Student: How does a binder grip a surface of leucines, methionine and aromatic rings with polar groups scattered among them? That is the problem at this site on the SIS domain of glutamine--fructose-6-phosphate aminotransferase [isomerizing] from Nostoc sp.

The target is: LPENLYTDLEQIHIVACGTSWHAALIGKYLIEQLAGISTQVHYASEYRYAPSPLTSNTLIIGVTQSGETADTLAALAMEKERRQGKEAKYEARLLGITNRPESSLLSHLVPNIISTLAGIEIGVLATKTFTAQLMAFYALALDLAAHRQT

The starting minibinder, 94 residues long, is: SREARARIVGVFKEAVVRGIRHMLREAKKSDPEEAENYHNMSRGAVDFLIVAFELTEDDARELRRDIDLLVNGKISLDEFVRRLSAILARVLAQ

Co-folded model of the target and the binder:
Amino acid sequence: LPENLYTDLEQIHIVACGTSWHAALIGKYLIEQLAGISTQVHYASEYRYAPSPLTSNTLIIGVTQSGETADTLAALAMEKERRQGKEAKYEARLLGITNRPESSLLSHLVPNIISTLAGIEIGVLATKTFTAQLMAFYALALDLAAHRQT
Amino acid sequence: SREARARIVGVFKEAVVRGIRHMLREAKKSDPEEAENYHNMSRGAVDFLIVAFELTEDDARELRRDIDLLVNGKISLDEFVRRLSAILARVLAQ
């Protein structure tokens, strides 16, 4: 991931729905305990209409299995739009976590994507998707922790 | 270091336990289909630990049995946590 996502990072907002929201709750705990970065998890359906106050040096993460979850995409778009034209410290730092990195909707919205794709497996997708999202949060938490030591 | 690894294992254990507690609470409020989804997420959290800490085949089998007992109401969350702690203690001891 590009270094500018980590520069002077002060906080993280995660937006998600359903199973991805539950993975984000676990991810929040991992990030805060391992990297020491304040992290908030939001229901995308609420956050898109009632965002928290504008914050500086913030990484915004959307978690969506398909890359096409309307509420999650709308929350990411809102964050991008409300930060447009502001001072540099308010610039949107956007990251997607998805099993479908080829999704045109998500990839056109965010410059950075972490893929959780482990191949196509029918009938067990929800469980393996959830586990893969947890592994993505694990890797991210360790990467954030390492960058804070530099 | 051994101290740093113990801290990391403790954080992962607590993260998963907090997640499972929440998901079981939601399962109780849910219809059978939603409840099964929460139970499957709880199993997924266990699989996460198995992969992240490269548990032995025997320890993985034990932990998978324990999460099945938990989601089926055969043991309490406190008992599951006690068993999980014992498994992770073996992992730290190598």
């Amino acid at each position: 991931l590009p270094e500018n996502l980590y520069t002077d990072l002060e906080q993280i907002h995660i937006v998600a729905c359903g199973t991805s929201w539950h993975a984000a709750l676990i991810g929040k705990y991992l990030i805060e305990q391992l990297a020491g970065i304040s992290t908030q998890v939001h229901y995308a359906s609420e956050y898109r209409y009632a965002p928290s106050p504008l914050t500086s040096n913030t990484l915004i993460i959307g978690v969506t299995q398909s890359g096409e979850t309307a509420d999650t995409l709308a929350a990411l778009a809102m964050e991008k739009e409300r930060r447009q034209g502001k001072e540099a410290k308010y610039e949107a730092r956007l990251l997607g976590i998805t099993n479908r990195p080829e999704s045109s909707l998500l990839s056109h919205l965010v410059p950075n994507i972490i893929s959780t794709l482990a191949g196509i497996e029918i009938g067990v997708l929800a469980t393996k998707t959830f586990t893969a999202q947890l592994m993505a949060f694990y890797a991210l938490a360790l990467d954030l922790a390492a960058h804070r030591q530099t | 270091s051994r101290e740093a690894r113990a801290r990391i294992v403790g954080v992962f254990k607590e993260a998963v336990v907090r997640g499972i507690r929440h998901m079981l609470r939601e399962a109780k409020k849910s219809d059978p289909e939603e409840a099964e989804n929460y139970h499957n997420m709880s199993r997924g959290a266990v699989d996460f630990l198995i992969v992240a800490f490269e548990l032995t085949e025997d320890d993985a089998r034990e932990l998978r049995r324990d999460i099945d007992l938990l989601v089926n109401g055969k043991i309490s969350l406190d008992e599951f946590v006690r068993r999980l702690s014992a498994i992770l203690a073996r992992v730290l001891a190598q």

Tutor: In general, it must cover the oily patches with matching shapes without stranding the polar groups. Here the binder brings its first two helices against a mostly helical site. All the structures and outcomes we discuss are model predictions, not experimental results. Each variant is compared with the parent, the best design so far.

Student: Would Val11→Leu, in the binder's first helix, disrupt binding?

Tutor: Yes, predicted binding is weaker, so valine stays. It rests against the target's Tyr29, Gln33 and Leu34, and leucine loses Tyr29. Leucine branches farther from the backbone, a shape that may suit this spot less well.

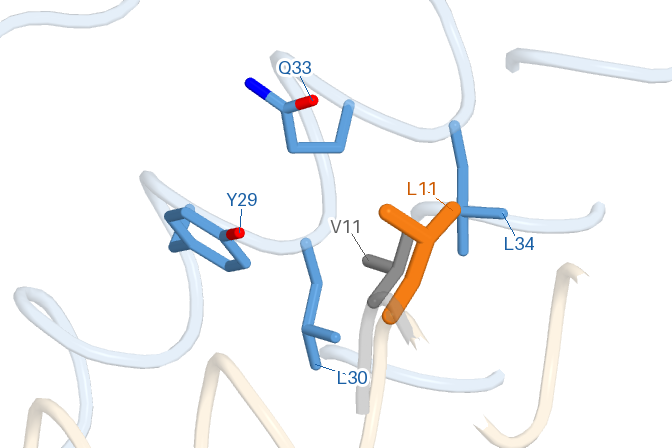
Val11→Leu beside target Tyr29, Leu30, Gln33 and Leu34, with the old side chain gray, the new one orange and target residues blue. In every panel, a dashed line is a polar contact in that particular model; the text follows the consensus of the predictions, so the two can differ.

Student: Does Phe12→Ile loosen the binder's hold?

Tutor: No, the predicted hold becomes far firmer, and this is the new parent. Phenylalanine touches the target's Leu30, Leu34 and Tyr138. Isoleucine keeps only Tyr138, which the binder's Ala52 now reaches too. Perhaps removing the bulky ring lets the second helix settle closer.

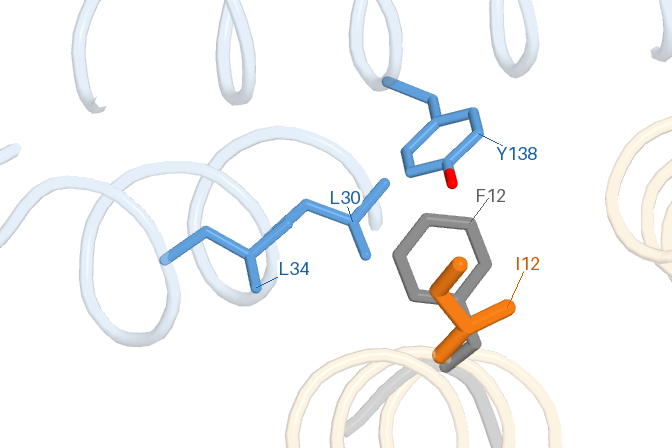
Phe12→Ile with target Leu30, Leu34 and Tyr138.

Student: What does Val11→Ala/Asn40→Ala do to affinity?

Tutor: Predicted affinity barely moves, so neither is kept. Alanine 11 meets the target's Gln33 and Leu34, as valine does in this parent, while position 40 gives up a glancing contact with Thr127. Elsewhere, gains such as binder Ile8 on target Leu34 may offset losses such as binder Arg7's hydrogen bond to the Gln33 backbone.

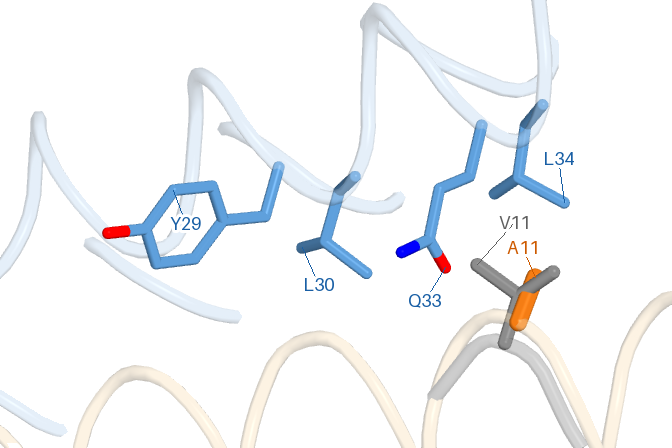
Val11→Ala with target Tyr29, Leu30, Gln33 and Leu34.

Student: Would Val11→Ile/Val51→Ile disrupt binding?

Tutor: No, modelled binding looks undisturbed, and the parent stands. Each swap adds a carbon while keeping valine's branching. Position 11 still meets the target's Gln33 and Leu34, and position 51, in the second helix, still meets Met135.

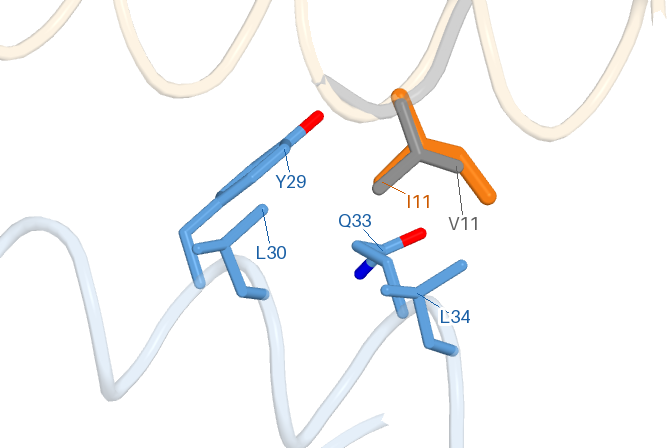
Val11→Ile with target Tyr29, Leu30, Gln33 and Leu34.

Student: Does Val11→Ile/Phe48→Leu reduce the hold?

Tutor: Yes, the predicted hold is reduced, and both are dropped. Ile11 keeps valine's partners. The binder's Phe48 lies across the target's Leu134, Met135 and Tyr138, but leucine no longer reaches Tyr138. Since Ile11 is tolerated in the previous variant, the missing ring is the likelier cause, though that swap isn't tested alone.

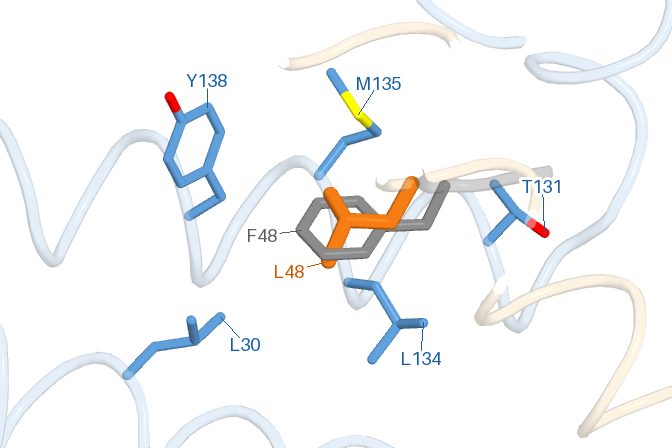
Phe48→Leu with target Leu30, Thr131, Leu134, Met135 and Tyr138.

Student: What does Ile12→Phe/Ala45→Ile do to affinity?

Tutor: It lowers predicted affinity, so the parent is unchanged. Phe12 adds the target's Leu30 to its Tyr138 contact. Ala45 only grazes Phe130 and Leu134, whereas isoleucine presses on Ile26 and Phe130. Extra contact need not mean a better fit. The result agrees with the earlier preference against Phe12, but Ile45's share is unknown.

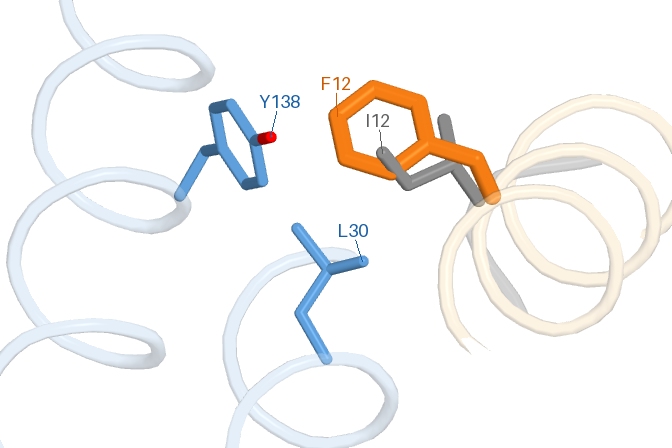
Ile12→Phe with target Leu30 and Tyr138.

Student: Would Glu14→Asp disrupt binding?

Tutor: No, predicted binding is much the same, and glutamate stays. Both acids lean on the target's Tyr29 from the first helix, so the shorter one apparently reaches far enough.

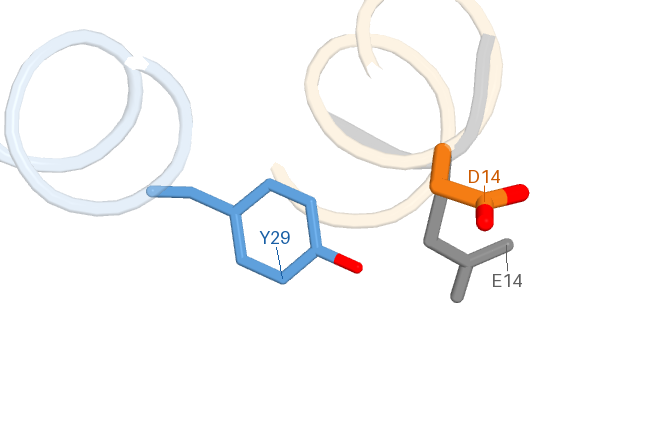
Glu14→Asp with target Tyr29.

Student: Does Val51→Glu weaken the hold?

Tutor: No, the computed hold is essentially unaffected, and valine remains. Glutamate keeps the contact with the target's Met135. Its carbon stem may do the packing while its charge stays in water.

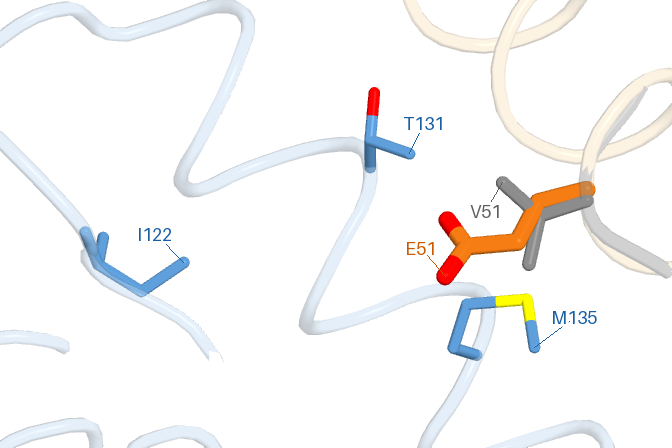
Val51→Glu with target Ile122, Thr131 and Met135.

Student: What does Glu14→Lys do to affinity?

Tutor: It leaves predicted affinity about level and isn't adopted. Lysine also lies against the target's Tyr29, suggesting that the sign of the charge matters little here. A salt bridge appears between binder Asp47 and target Lys128, without evident benefit.

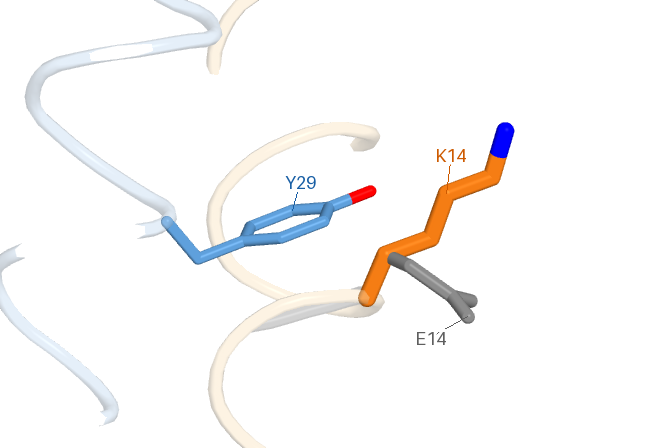
Glu14→Lys with target Tyr29.

Student: Would Ile12→Ser/Asp59→Asn disrupt binding?

Tutor: No, it enhances predicted binding, and both swaps enter the parent. Isoleucine packs against the target's Tyr138, while serine merely brushes it and Leu30. Position 59, in the third helix, has no lasting target contact either way. Meanwhile the binder's Ile8 gains Leu142, Val11 regains Tyr29, and Ala52 gains Met135. A small residue at 12 may let its neighbours close in, but neither swap can be credited alone.

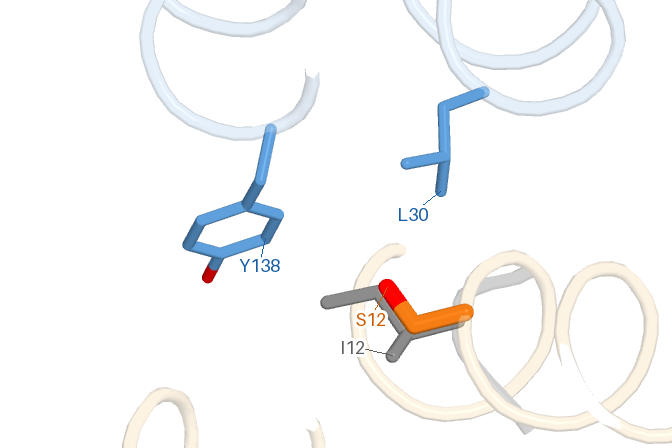
Ile12→Ser with target Leu30 and Tyr138.

Student: Does the binder's His22→Arg reduce the hold?

Tutor: No, the predicted hold is about equal, and histidine stays. It hydrogen-bonds to the target's own His22, whereas arginine lies against the target's Leu25. Packing by the long side chain may make up for the lost bond.

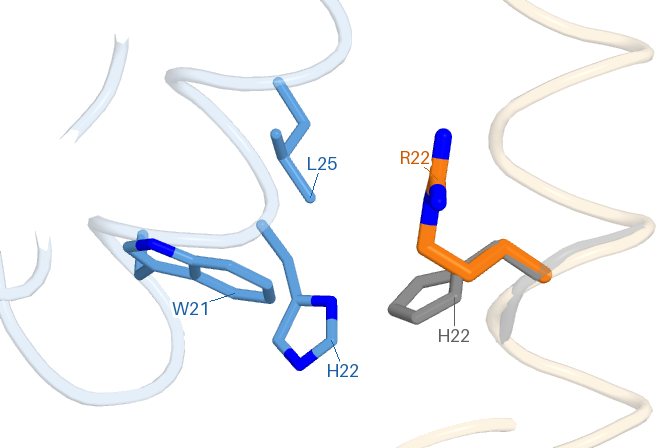
Binder His22→Arg with target Trp21, His22 and Leu25.

Student: What does Met23→Ile/Gly44→Ser do to affinity?

Tutor: Very little in the predictions, so neither is retained. Isoleucine keeps methionine's contact with the target's Phe130 and adds its His22. Serine preserves glycine's backbone hydrogen bond to Thr131 and also touches Phe130, so there seems to be room for a small side chain.

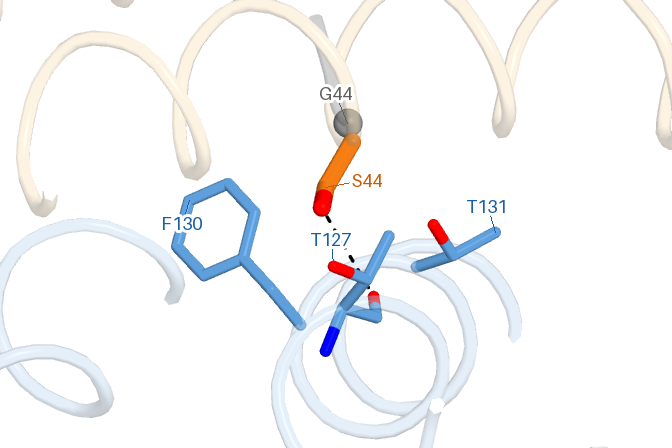
Gly44→Ser with target Thr127, Phe130 and Thr131.

Student: Would Asp47→Glu disrupt binding?

Tutor: No, modelled binding looks undisturbed, and aspartate is kept. The longer acid trades the target's Leu125, in the second helix's footprint, for Thr131, apparently an even exchange.

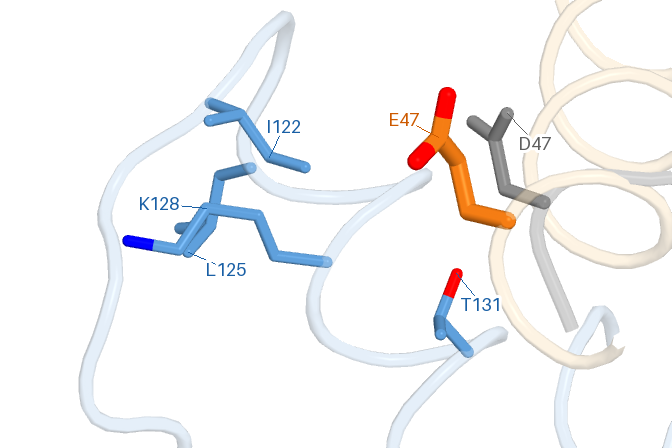
Asp47→Glu with target Ile122, Leu125, Lys128 and Thr131.

Student: Does Ile8→Thr/Ala15→Ser loosen the hold?

Tutor: Yes, the predicted hold is far weaker, and the pair is discarded. In the parent, Ile8 covers the target's Tyr138 and Leu142, and Ala15 sits against Tyr29 and Leu30. The variant has no reliable placement, so its contacts can't be read. Both swaps put hydroxyls against largely oily surfaces, plausibly a costly burial, but either could be responsible.

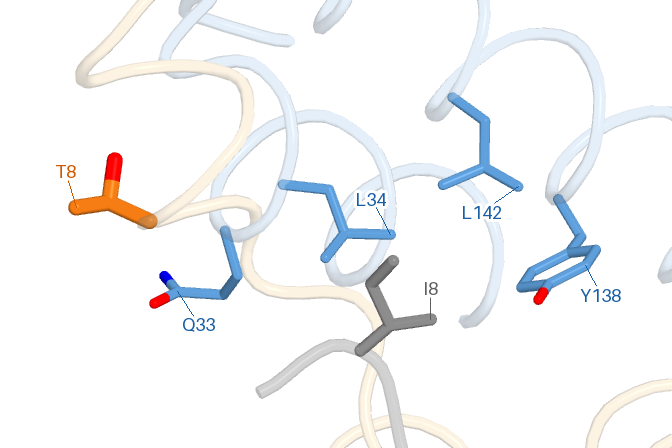
Ile8→Thr, with the variant laid onto the parent's pose, beside target Gln33, Leu34, Tyr138 and Leu142.

Student: What does Arg7→Glu do to affinity?

Tutor: Predicted affinity hardly changes, and arginine remains. It donates a hydrogen bond to the backbone of the target's Gln33, a residue glutamate only skims. That bond seems to be worth little, perhaps because water can replace it.

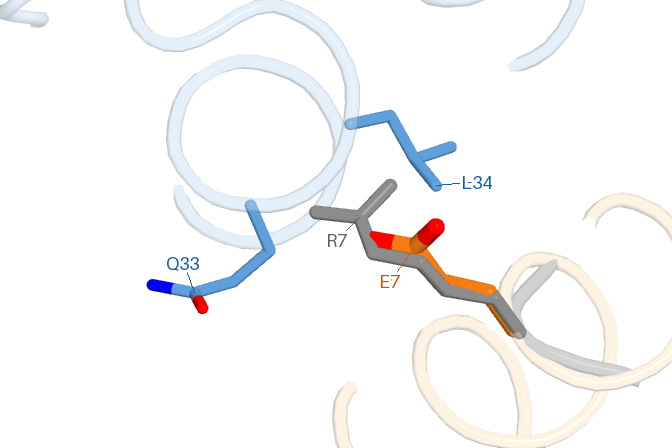
Arg7→Glu with target Gln33 and Leu34.

Student: Would Val51→Ile alone disrupt binding?

Tutor: No, predicted binding is about the same, so valine stays. Isoleucine keeps the target's Met135 and exchanges Leu125 for Ile122, one oily neighbour for another.

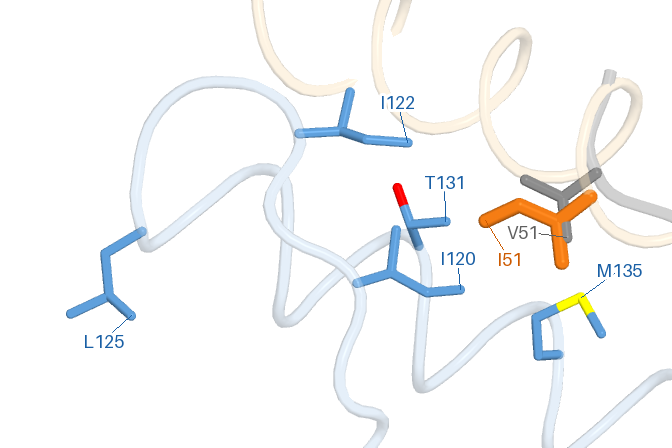
Val51→Ile with target Ile120, Ile122, Leu125, Thr131 and Met135.

Student: Does Arg64→Ala reduce the hold?

Tutor: No, the expected hold is unaffected, and the parent stands. From the third helix, arginine only just reaches the target's Leu125, so alanine has little to lose by falling short.

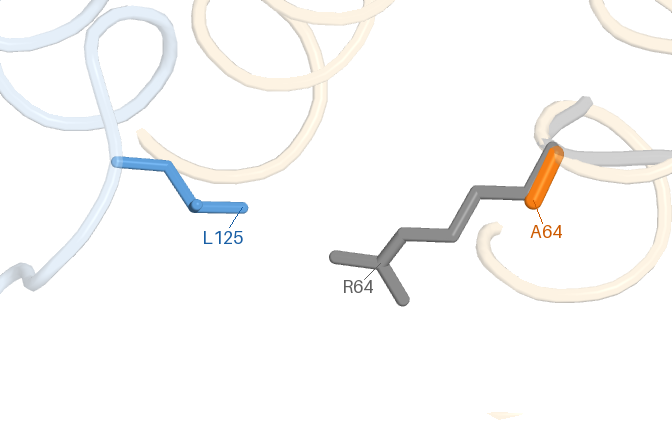
Arg64→Ala with target Leu125.

Student: What does Asn37→Asp/Tyr38→Arg do to affinity?

Tutor: It sharply reduces predicted affinity, and neither is kept. Aspartate meets the target's Thr19 more fully than asparagine does, but arginine loses tyrosine's packing on the target's His22. Farther off, binder Ile8 leaves Tyr138 and Leu142, and Arg7 loses its hydrogen bond, despite new contacts such as binder Ile20 on target Ile26. The binder seems to shift. Losing the ring could cause that, although the new negative charge may contribute.

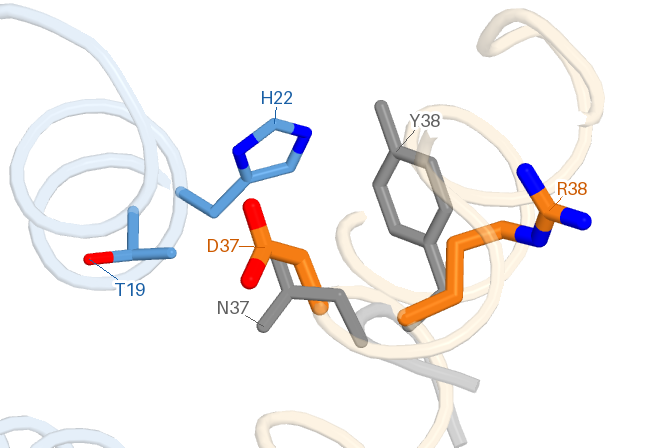
Asn37→Asp/Tyr38→Arg with target Thr19 and His22.

Student: Which design comes out best overall?

Tutor: The one carrying Phe12→Ser/Asp59→Asn relative to the start. Its predicted binding is far better, and its interface is modelled with confidence.

Its sequence is: SREARARIVGVSKEAVVRGIRHMLREAKKSDPEEAENYHNMSRGAVDFLIVAFELTEDNARELRRDIDLLVNGKISLDEFVRRLSAILARVLAQ

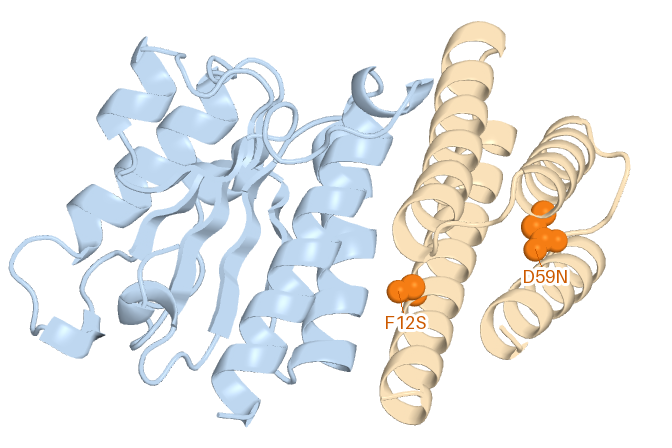
The final complex, with the target pale blue, the binder pale orange and the side chains that differ from the start as orange spheres.

Student: So what does this target want from a binder?

Tutor: The predictions favor close, mostly nonpolar packing from two helices. In the binder's first, that means Ile8 on the target's Tyr138 and Leu142, a compact Val11 by Tyr29, Gln33 and Leu34, and Ala15 on Tyr29 and Leu30, with Met23 reaching Phe130. Position 12 does better with something smaller than phenylalanine.

In the second helix, they favor aromatic rings at 38, against the target's His22, and at 48, across Leu134, Met135 and Tyr138, though both preferences rest on paired swaps. The binder's Met41 on Thr19, His22 and Phe130, Gly44's backbone bond to Thr131, and Ala52 and Phe53 on Tyr138 fill out the modelled interface. Binder positions 7, 14, 22, 47, 51 and 64 tolerate the swaps tried, without gain.

The predictions argue against leucine at 11, phenylalanine at 12, hydroxyls at 8 and 15 together, and variants that give up the ring at 38 or 48.